Shaping a nanobody against a DCD domain-containing protein

The surface this nanobody covers belongs to a DCD domain-containing protein from Planctomycetota. It runs from a helix with exposed aromatic and aliphatic side chains, across a turn between two strands, to a loop, with acidic residues scattered among the hydrophobic ones.

The target sequence is: MTSQTFIFECSSSTYLDCVEKNLFGSNKPWPLEIKTGDYLLLHHYEIGGLLGLWQATSNGGKNLVPKVWGGKFPYQVKVKLVIPKVTDVPKSVLKKLGIDAAIGRFDNCVDEDTAEDLIRSLLGAAS

The starting nanobody is: EVQLVESGGGLVQAGGSLRLSCVASGITISDHVMAWYRQPPGNERDWVATIWNTRTSYADSVKGRFTVSRDNAKNTLYLQMNSLEPEDTATYYCWDLNNNIWGQGTLVTVSS

Co-folded model of the target and the binder:
Amino acid sequence: MTSQTFIFECSSSTYLDCVEKNLFGSNKPWPLEIKTGDYLLLHHYEIGGLLGLWQATSNGGKNLVPKVWGGKFPYQVKVKLVIPKVTDVPKSVLKKLGIDAAIGRFDNCVDEDTAEDLIRSLLGAAS
Amino acid sequence: EVQLVESGGGLVQAGGSLRLSCVASGITISDHVMAWYRQPPGNERDWVATIWNTRTSYADSVKGRFTVSRDNAKNTLYLQMNSLEPEDTATYYCWDLNNNIWGQGTLVTVSS
């Protein structure tokens, strides 16, 4: 069992590929640490929502699907959607991490307690 | 059976307006992330606008001219398109991100 939960950032211009291609990507190499079975979160920084709970279906790798996003996000992981719900980031998490709700972005991962809060919010049990 | 059905497309002169509708059936879309995309002839789909609750986002090319909205009582998504330009010619699709479901599209043709 992993104690690490990665969060990817998307925009309205990129989230279609995430959903249709079942693929997350980054311009930085931290996705190479992801293992098959790891749970992943997707944050839409323009509308401020968590877009489901996902799970890695591959290890992280470089250019798993070439040419997606014009090659700008080569560090990738294949994914599947596990919980198809959308929710706000809990205010308690925003405060704990010092994230501005309107424009804030997560770092690449969150600790176990924060991940539990985020997943609980997706399941409909607010903290 | 879940379906999204777009309507309201047609031929319009440059500078004109159209309102597109996307009626959802088999699901309730009030709390879903919904979006409009367009596919110009011979090109890939381009993002146009997104709505979740009261939050909206627009592509730079349509900002100030297009408005996305939703009528929850009618389970319907709208796209108001003003000051249309020939470059807006495309098939317009609505998308439910939560279910990853697309409509069949409605054609908008803007003549100069």

Numbering runs sequentially along each chain, without an antibody scheme. At the start, the binder's Tyr37, Trp95, Leu97, Asn100 and Trp102 cover the target helix around Tyr15, Leu16 and Val19. The binder's Val33, Trp52 and Arg55 meet the target's turn at Ile47 and its loop from Val86 to Asp88. Nothing here is measured in a lab: the structures are predicted, and each effect is judged from the modelled interface.

What happens when T50N and R55S are made together in CDR2? Computed binding goes down from the starting design, our first reference. There, Thr50 hydrogen-bonds to the target's Ser12 and Tyr15, while Arg55 bonds to the backbone of target Ile47 and forms a salt bridge with target Asp88. Serine has neither arginine's reach nor its charge, a plausible cost, but the mutant cannot be placed reliably and the two changes cannot be separated.

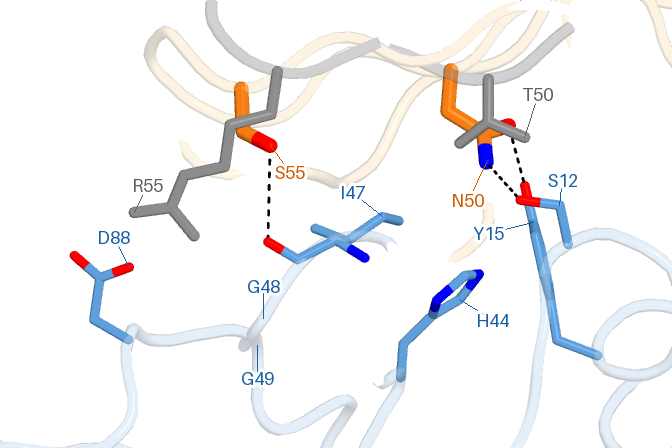
T50N and R55S, with old side chains gray and new ones orange, beside target residues in blue, including Ser12, Tyr15, Ile47 and Asp88. Dashes in these pictures mark polar contacts in a single prediction; the text counts only contacts that most of the models share.

How about R55K, paired with N100D in CDR3? This mutant scores below the reference, and its binding position is uncertain. Lysine keeps the charge but lacks arginine's broad hydrogen-bonding head, while aspartate puts a charge where Asn100 rests against the target's nonpolar Val19. Either could be responsible.

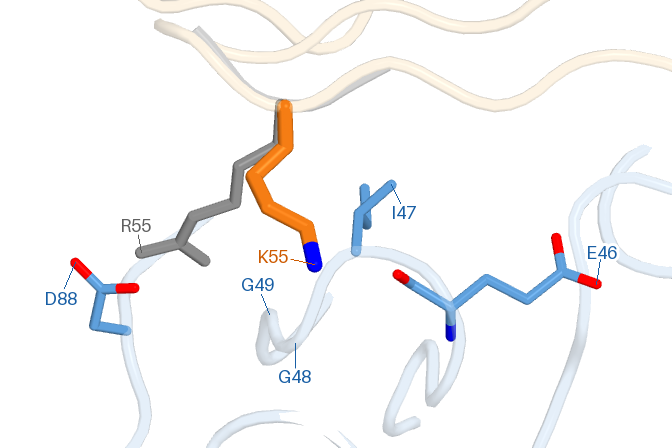
R55K, laid onto the earlier design's pose, near target Glu46, Ile47 and Asp88.

What does T50I do on its own? It is predicted to strengthen binding and becomes the reference. Position 50 gives up its hydrogen bonds to the target's Ser12 and Tyr15 and settles against target His44 and Ile47. The binder's framework Trp47 also gains a hydrogen bond to target Ser12 and contact with target Glu46. The site seems to value nonpolar bulk above threonine's hydroxyl.

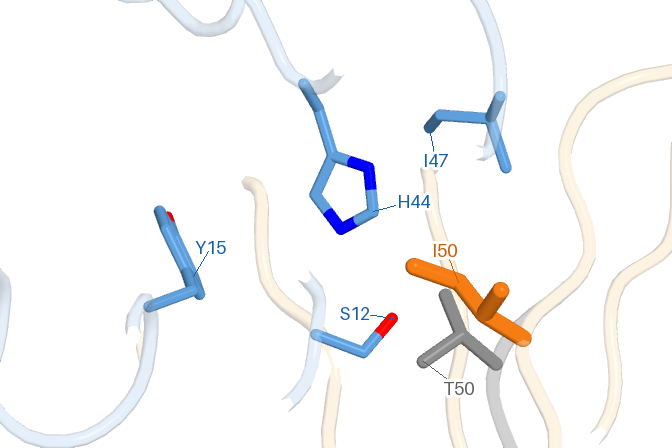
T50I among target Ser12, Tyr15, His44 and Ile47.

With Ile50 in place, what comes of S57N in CDR2 and L97S in CDR3? The modelled interaction gets much stronger, and both changes are carried forward. Ser57 only grazes the target's Glu46, whereas the longer asparagine hydrogen-bonds to it and to target Ser12. Ser97 keeps leucine's contact with target Tyr15 and adds a hydrogen bond. Other contacts shift too: the binder's Asn98 bonds to the backbone of target Pro84 and its Trp102 to target Glu20, while its Tyr37 and Trp47 lose bonds to target Ser12. Better placed polar groups probably explain the gain, though neither change can claim it alone.

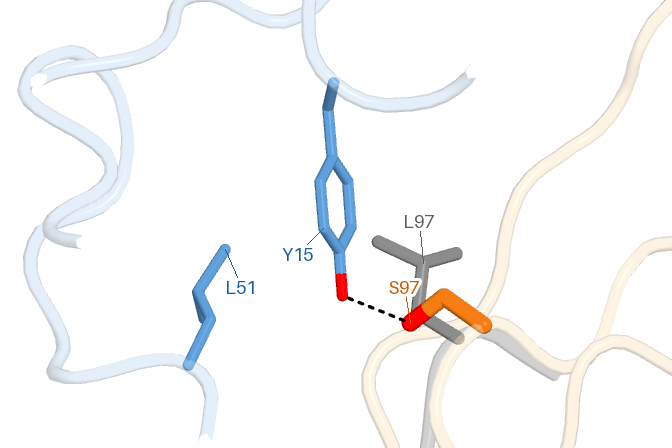
L97S beside target Tyr15 and Leu51.

How does an aromatic ring fare in CDR2, with R55Y? Computed binding goes down sharply. Tyrosine still leans on the target's Ile47, but arginine's hydrogen bonds to the target backbone at Ile47 and Gly48 are gone, as is its salt bridge to target Asp88. Nonpolar contact appears to be the lesser part of what arginine supplies.

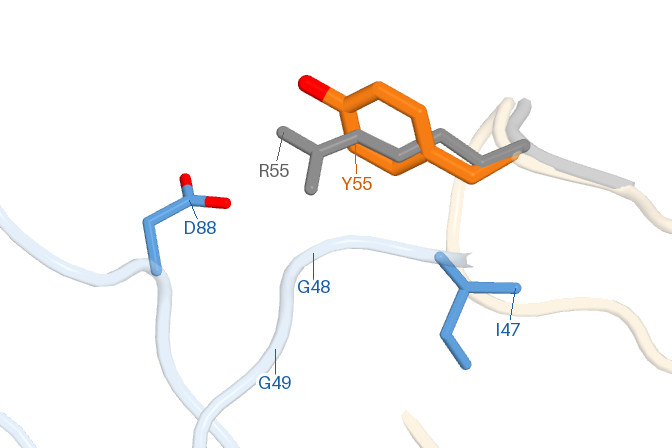
R55Y with target Ile47, Gly48, Gly49 and Asp88.

And a ring in CDR3, with N98F? It is predicted to be tolerated, scoring about level with the reference, and is not kept. Phenylalanine trades the backbone hydrogen bond to target Pro84 for contact with the target's Leu81, Pro84, Lys85 and Val86, while the binder's Arg55 loses its bond to target Gly48. Gains and losses may simply cancel.

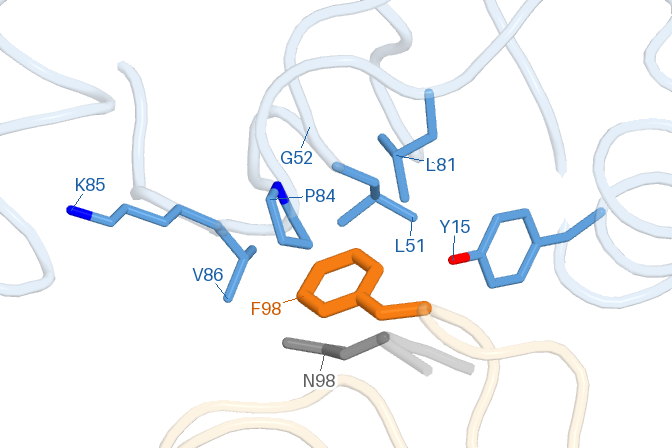
N98F near target Leu81, Pro84, Lys85 and Val86.

What if I50F is combined with S97L? The mutant scores far below the reference and has no dependable modelled position. Phenylalanine may be too bulky for the space isoleucine fills beside the target's Ile47, and restoring leucine at 97 removes the hydroxyl that bonds to target Tyr15. How the loss divides between them is unknown.

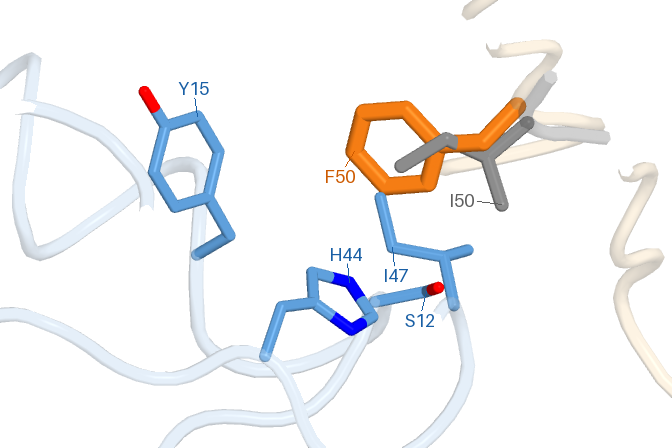
I50F with target Ser12, Tyr15, His44 and Ile47.

Where does V33T in CDR1, together with S97F, take us? The pair is predicted to be very damaging, leaving the arrangement of the complex in doubt. Threonine brings a hydroxyl to where valine touches the target's hydrophobic Ile47 and Val86. Phenylalanine cannot make serine's hydrogen bond to target Tyr15 and may crowd that ring. Both are plausible mismatches.

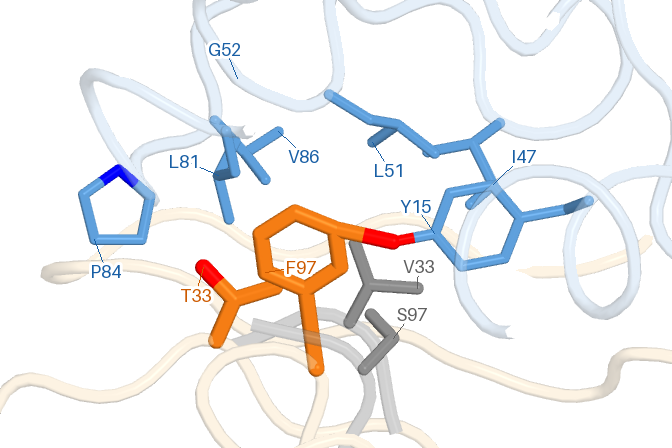
V33T and S97F with target residues including Tyr15, Ile47, Leu51 and Val86.

What should we expect from I50L with N57G? The modelled interaction gets weaker. Leucine lies against the target's Ile47 as isoleucine does, and the binder's Trp52 gains contact there too. Glycine, however, loses asparagine's hydrogen bonds to target Ser12 and Glu46. That points toward position 57, although leucine's different shape may also matter.

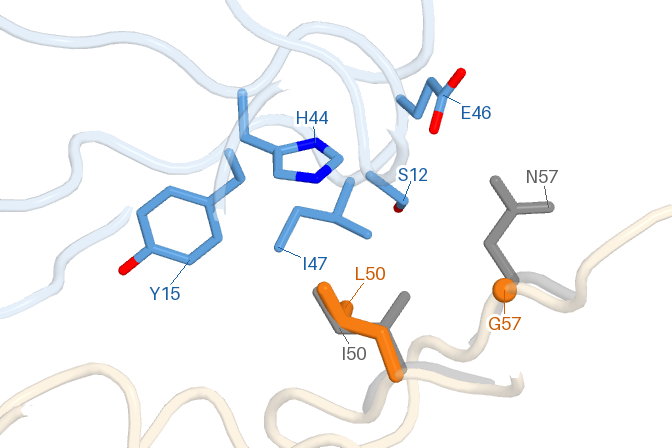
I50L and N57G near target Ser12, Glu46 and Ile47.

What is the effect of turning two amides into acids, N57D and N98D? This is predicted to weaken binding greatly, and no trustworthy complex emerges. In the reference, Asn57 bonds to the target's Ser12 and Glu46, and Asn98 to the backbone of target Pro84. An aspartate side chain cannot donate a hydrogen bond, and at 57 it would face another negative charge, so both sites look poorly suited to it.

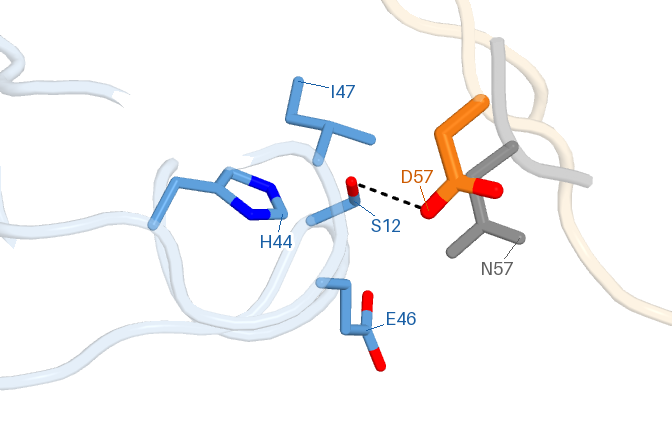
N57D with target Ser12, His44, Glu46 and Ile47.

How does the design respond to W95S in CDR3? Computed binding falls steeply. Tryptophan spreads across Tyr15, Leu16 and Val19 on the target helix, a surface serine is far too small to cover. The mutant cannot be positioned with confidence, but this single change suggests that the large ring is an anchor.

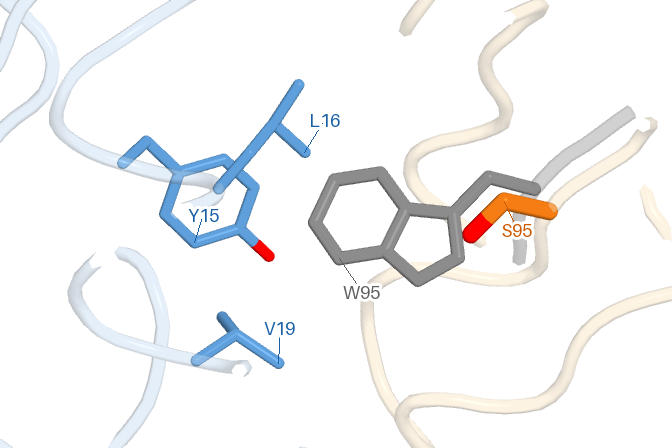
W95S facing target Tyr15, Leu16 and Val19.

What about S97D alone? It scores far below the reference, again without a reliable placement. Serine sits against the target's Tyr15 and hydrogen-bonds to it. Aspartate could accept such a bond in principle, but taking its charge out of water in this largely nonpolar neighbourhood is probably costly.

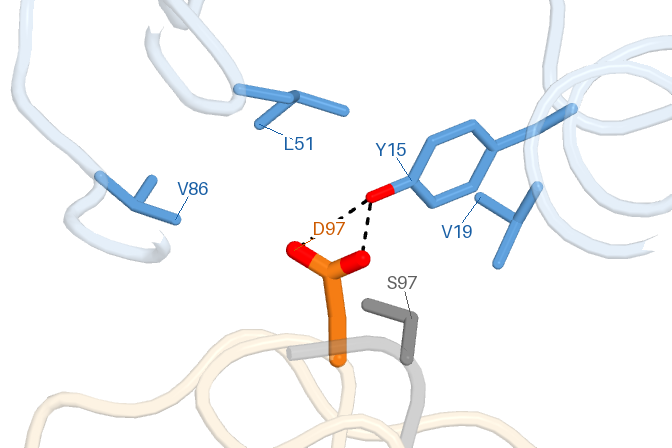
S97D among target Tyr15, Val19, Leu51 and Val86.

Back in CDR2, what does R55H do? It is predicted to weaken binding. Like tyrosine, histidine keeps contact with the target's Ile47 but loses the backbone hydrogen bonds and the salt bridge to target Asp88, as we might expect of a shorter, mostly neutral side chain. The contacts do not explain why it costs less than tyrosine.

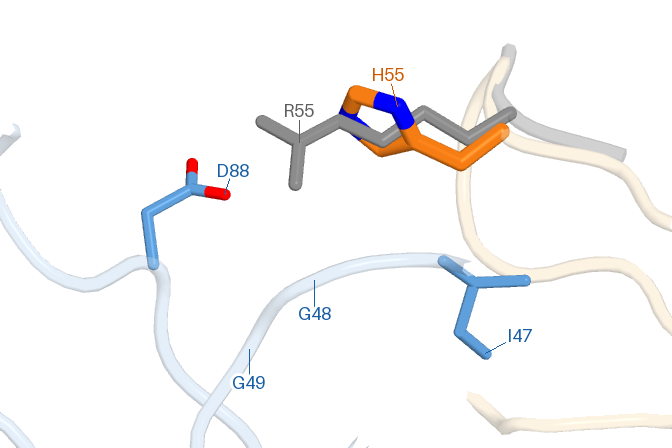
R55H beside target Ile47, Gly48, Gly49 and Asp88.

What follows from changing two CDR3 neighbours, N98L and N99R? Computed binding goes up, and this mutant becomes the reference. Leu98 gives up asparagine's hydrogen bond and nestles among the target's Leu51, Leu81, Pro84 and Val86. Where Asn99 has no lasting contact, Arg99 lies along target Pro84 and bonds to its backbone. The binder's Trp47 also picks up target Ser13. The pair seems to cover a hydrophobic patch while passing the backbone bond one position along.

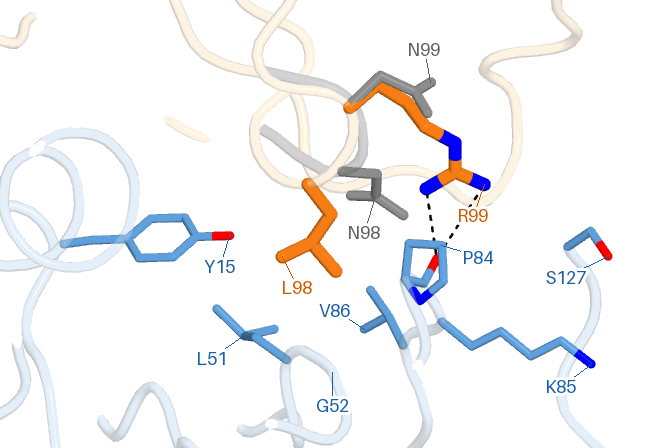
N98L and N99R with target residues including Leu51, Pro84, Lys85 and Val86.

What happens if we then make R99K? The change is predicted to be tolerated, with no clear difference, and Arg99 stays. Lysine makes no persistent contact with the target, so arginine's hold on target Pro84 appears to add little. This hints that Leu98 supplies much of the preceding gain, though a role for positive charge at 99 remains possible.

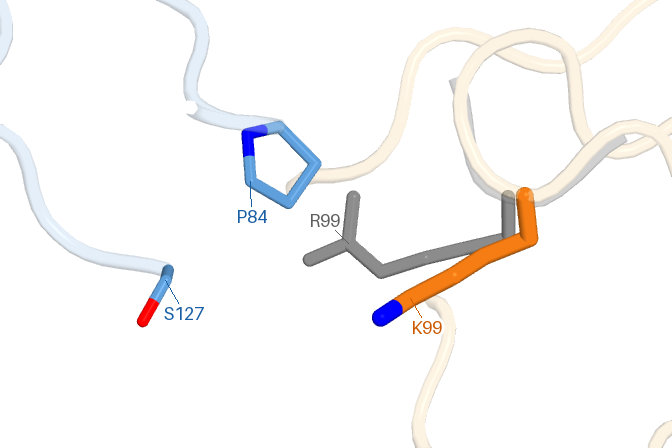
R99K near target Pro84 and Ser127.

And what of I29L in CDR1? Computed binding is essentially unchanged, and the reference stands. Neither side chain keeps in touch with the target, so exchanging these similar hydrophobic residues presumably leaves the interface alone.

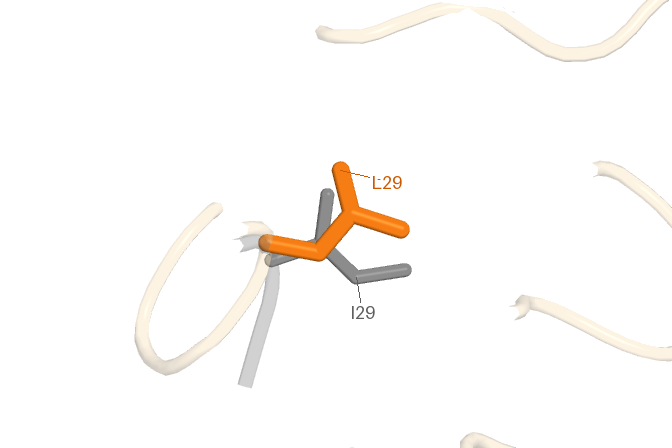
I29L, with no target residue close enough to be drawn.

The best design overall carries T50I, S57N, L97S, N98L and N99R. It scores far above the starting nanobody, and its interface is predicted with confidence.

Its sequence is: EVQLVESGGGLVQAGGSLRLSCVASGITISDHVMAWYRQPPGNERDWVAIIWNTRTNYADSVKGRFTVSRDNAKNTLYLQMNSLEPEDTATYYCWDSLRNIWGQGTLVTVSS

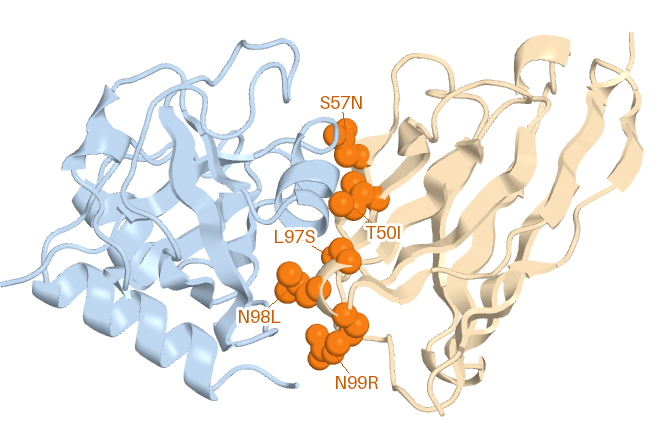
The whole final complex, with the target pale blue, the binder pale orange and the side chains that differ from the start as orange spheres.

So what does this target want from a binder? Over the target helix, the predictions favor a large aromatic at binder position 95, supported by the binder's Tyr37 and Trp102, and a small, neutral hydrogen-bonding residue at 97 beside target Tyr15. Around the target's Ile47 they favor aliphatic side chains, the binder's Ile50 and probably Val33. They prefer arginine at binder position 55, reaching both the target backbone and target Asp88, and a neutral amide at 57 for target Ser12 and Glu46. The patch around target Leu81 and Pro84 appears to suit leucine at binder position 98, while 29 and 99 accept conservative changes.

The predictions argue against shrinking the binder's Trp95, replacing its Arg55 or putting an acid at 97. With less certainty, because the changes come in pairs, they also disfavor bulky residues at binder position 97, asparagine or a ring at 50, glycine at 57, and acids at 57, 98 or 100.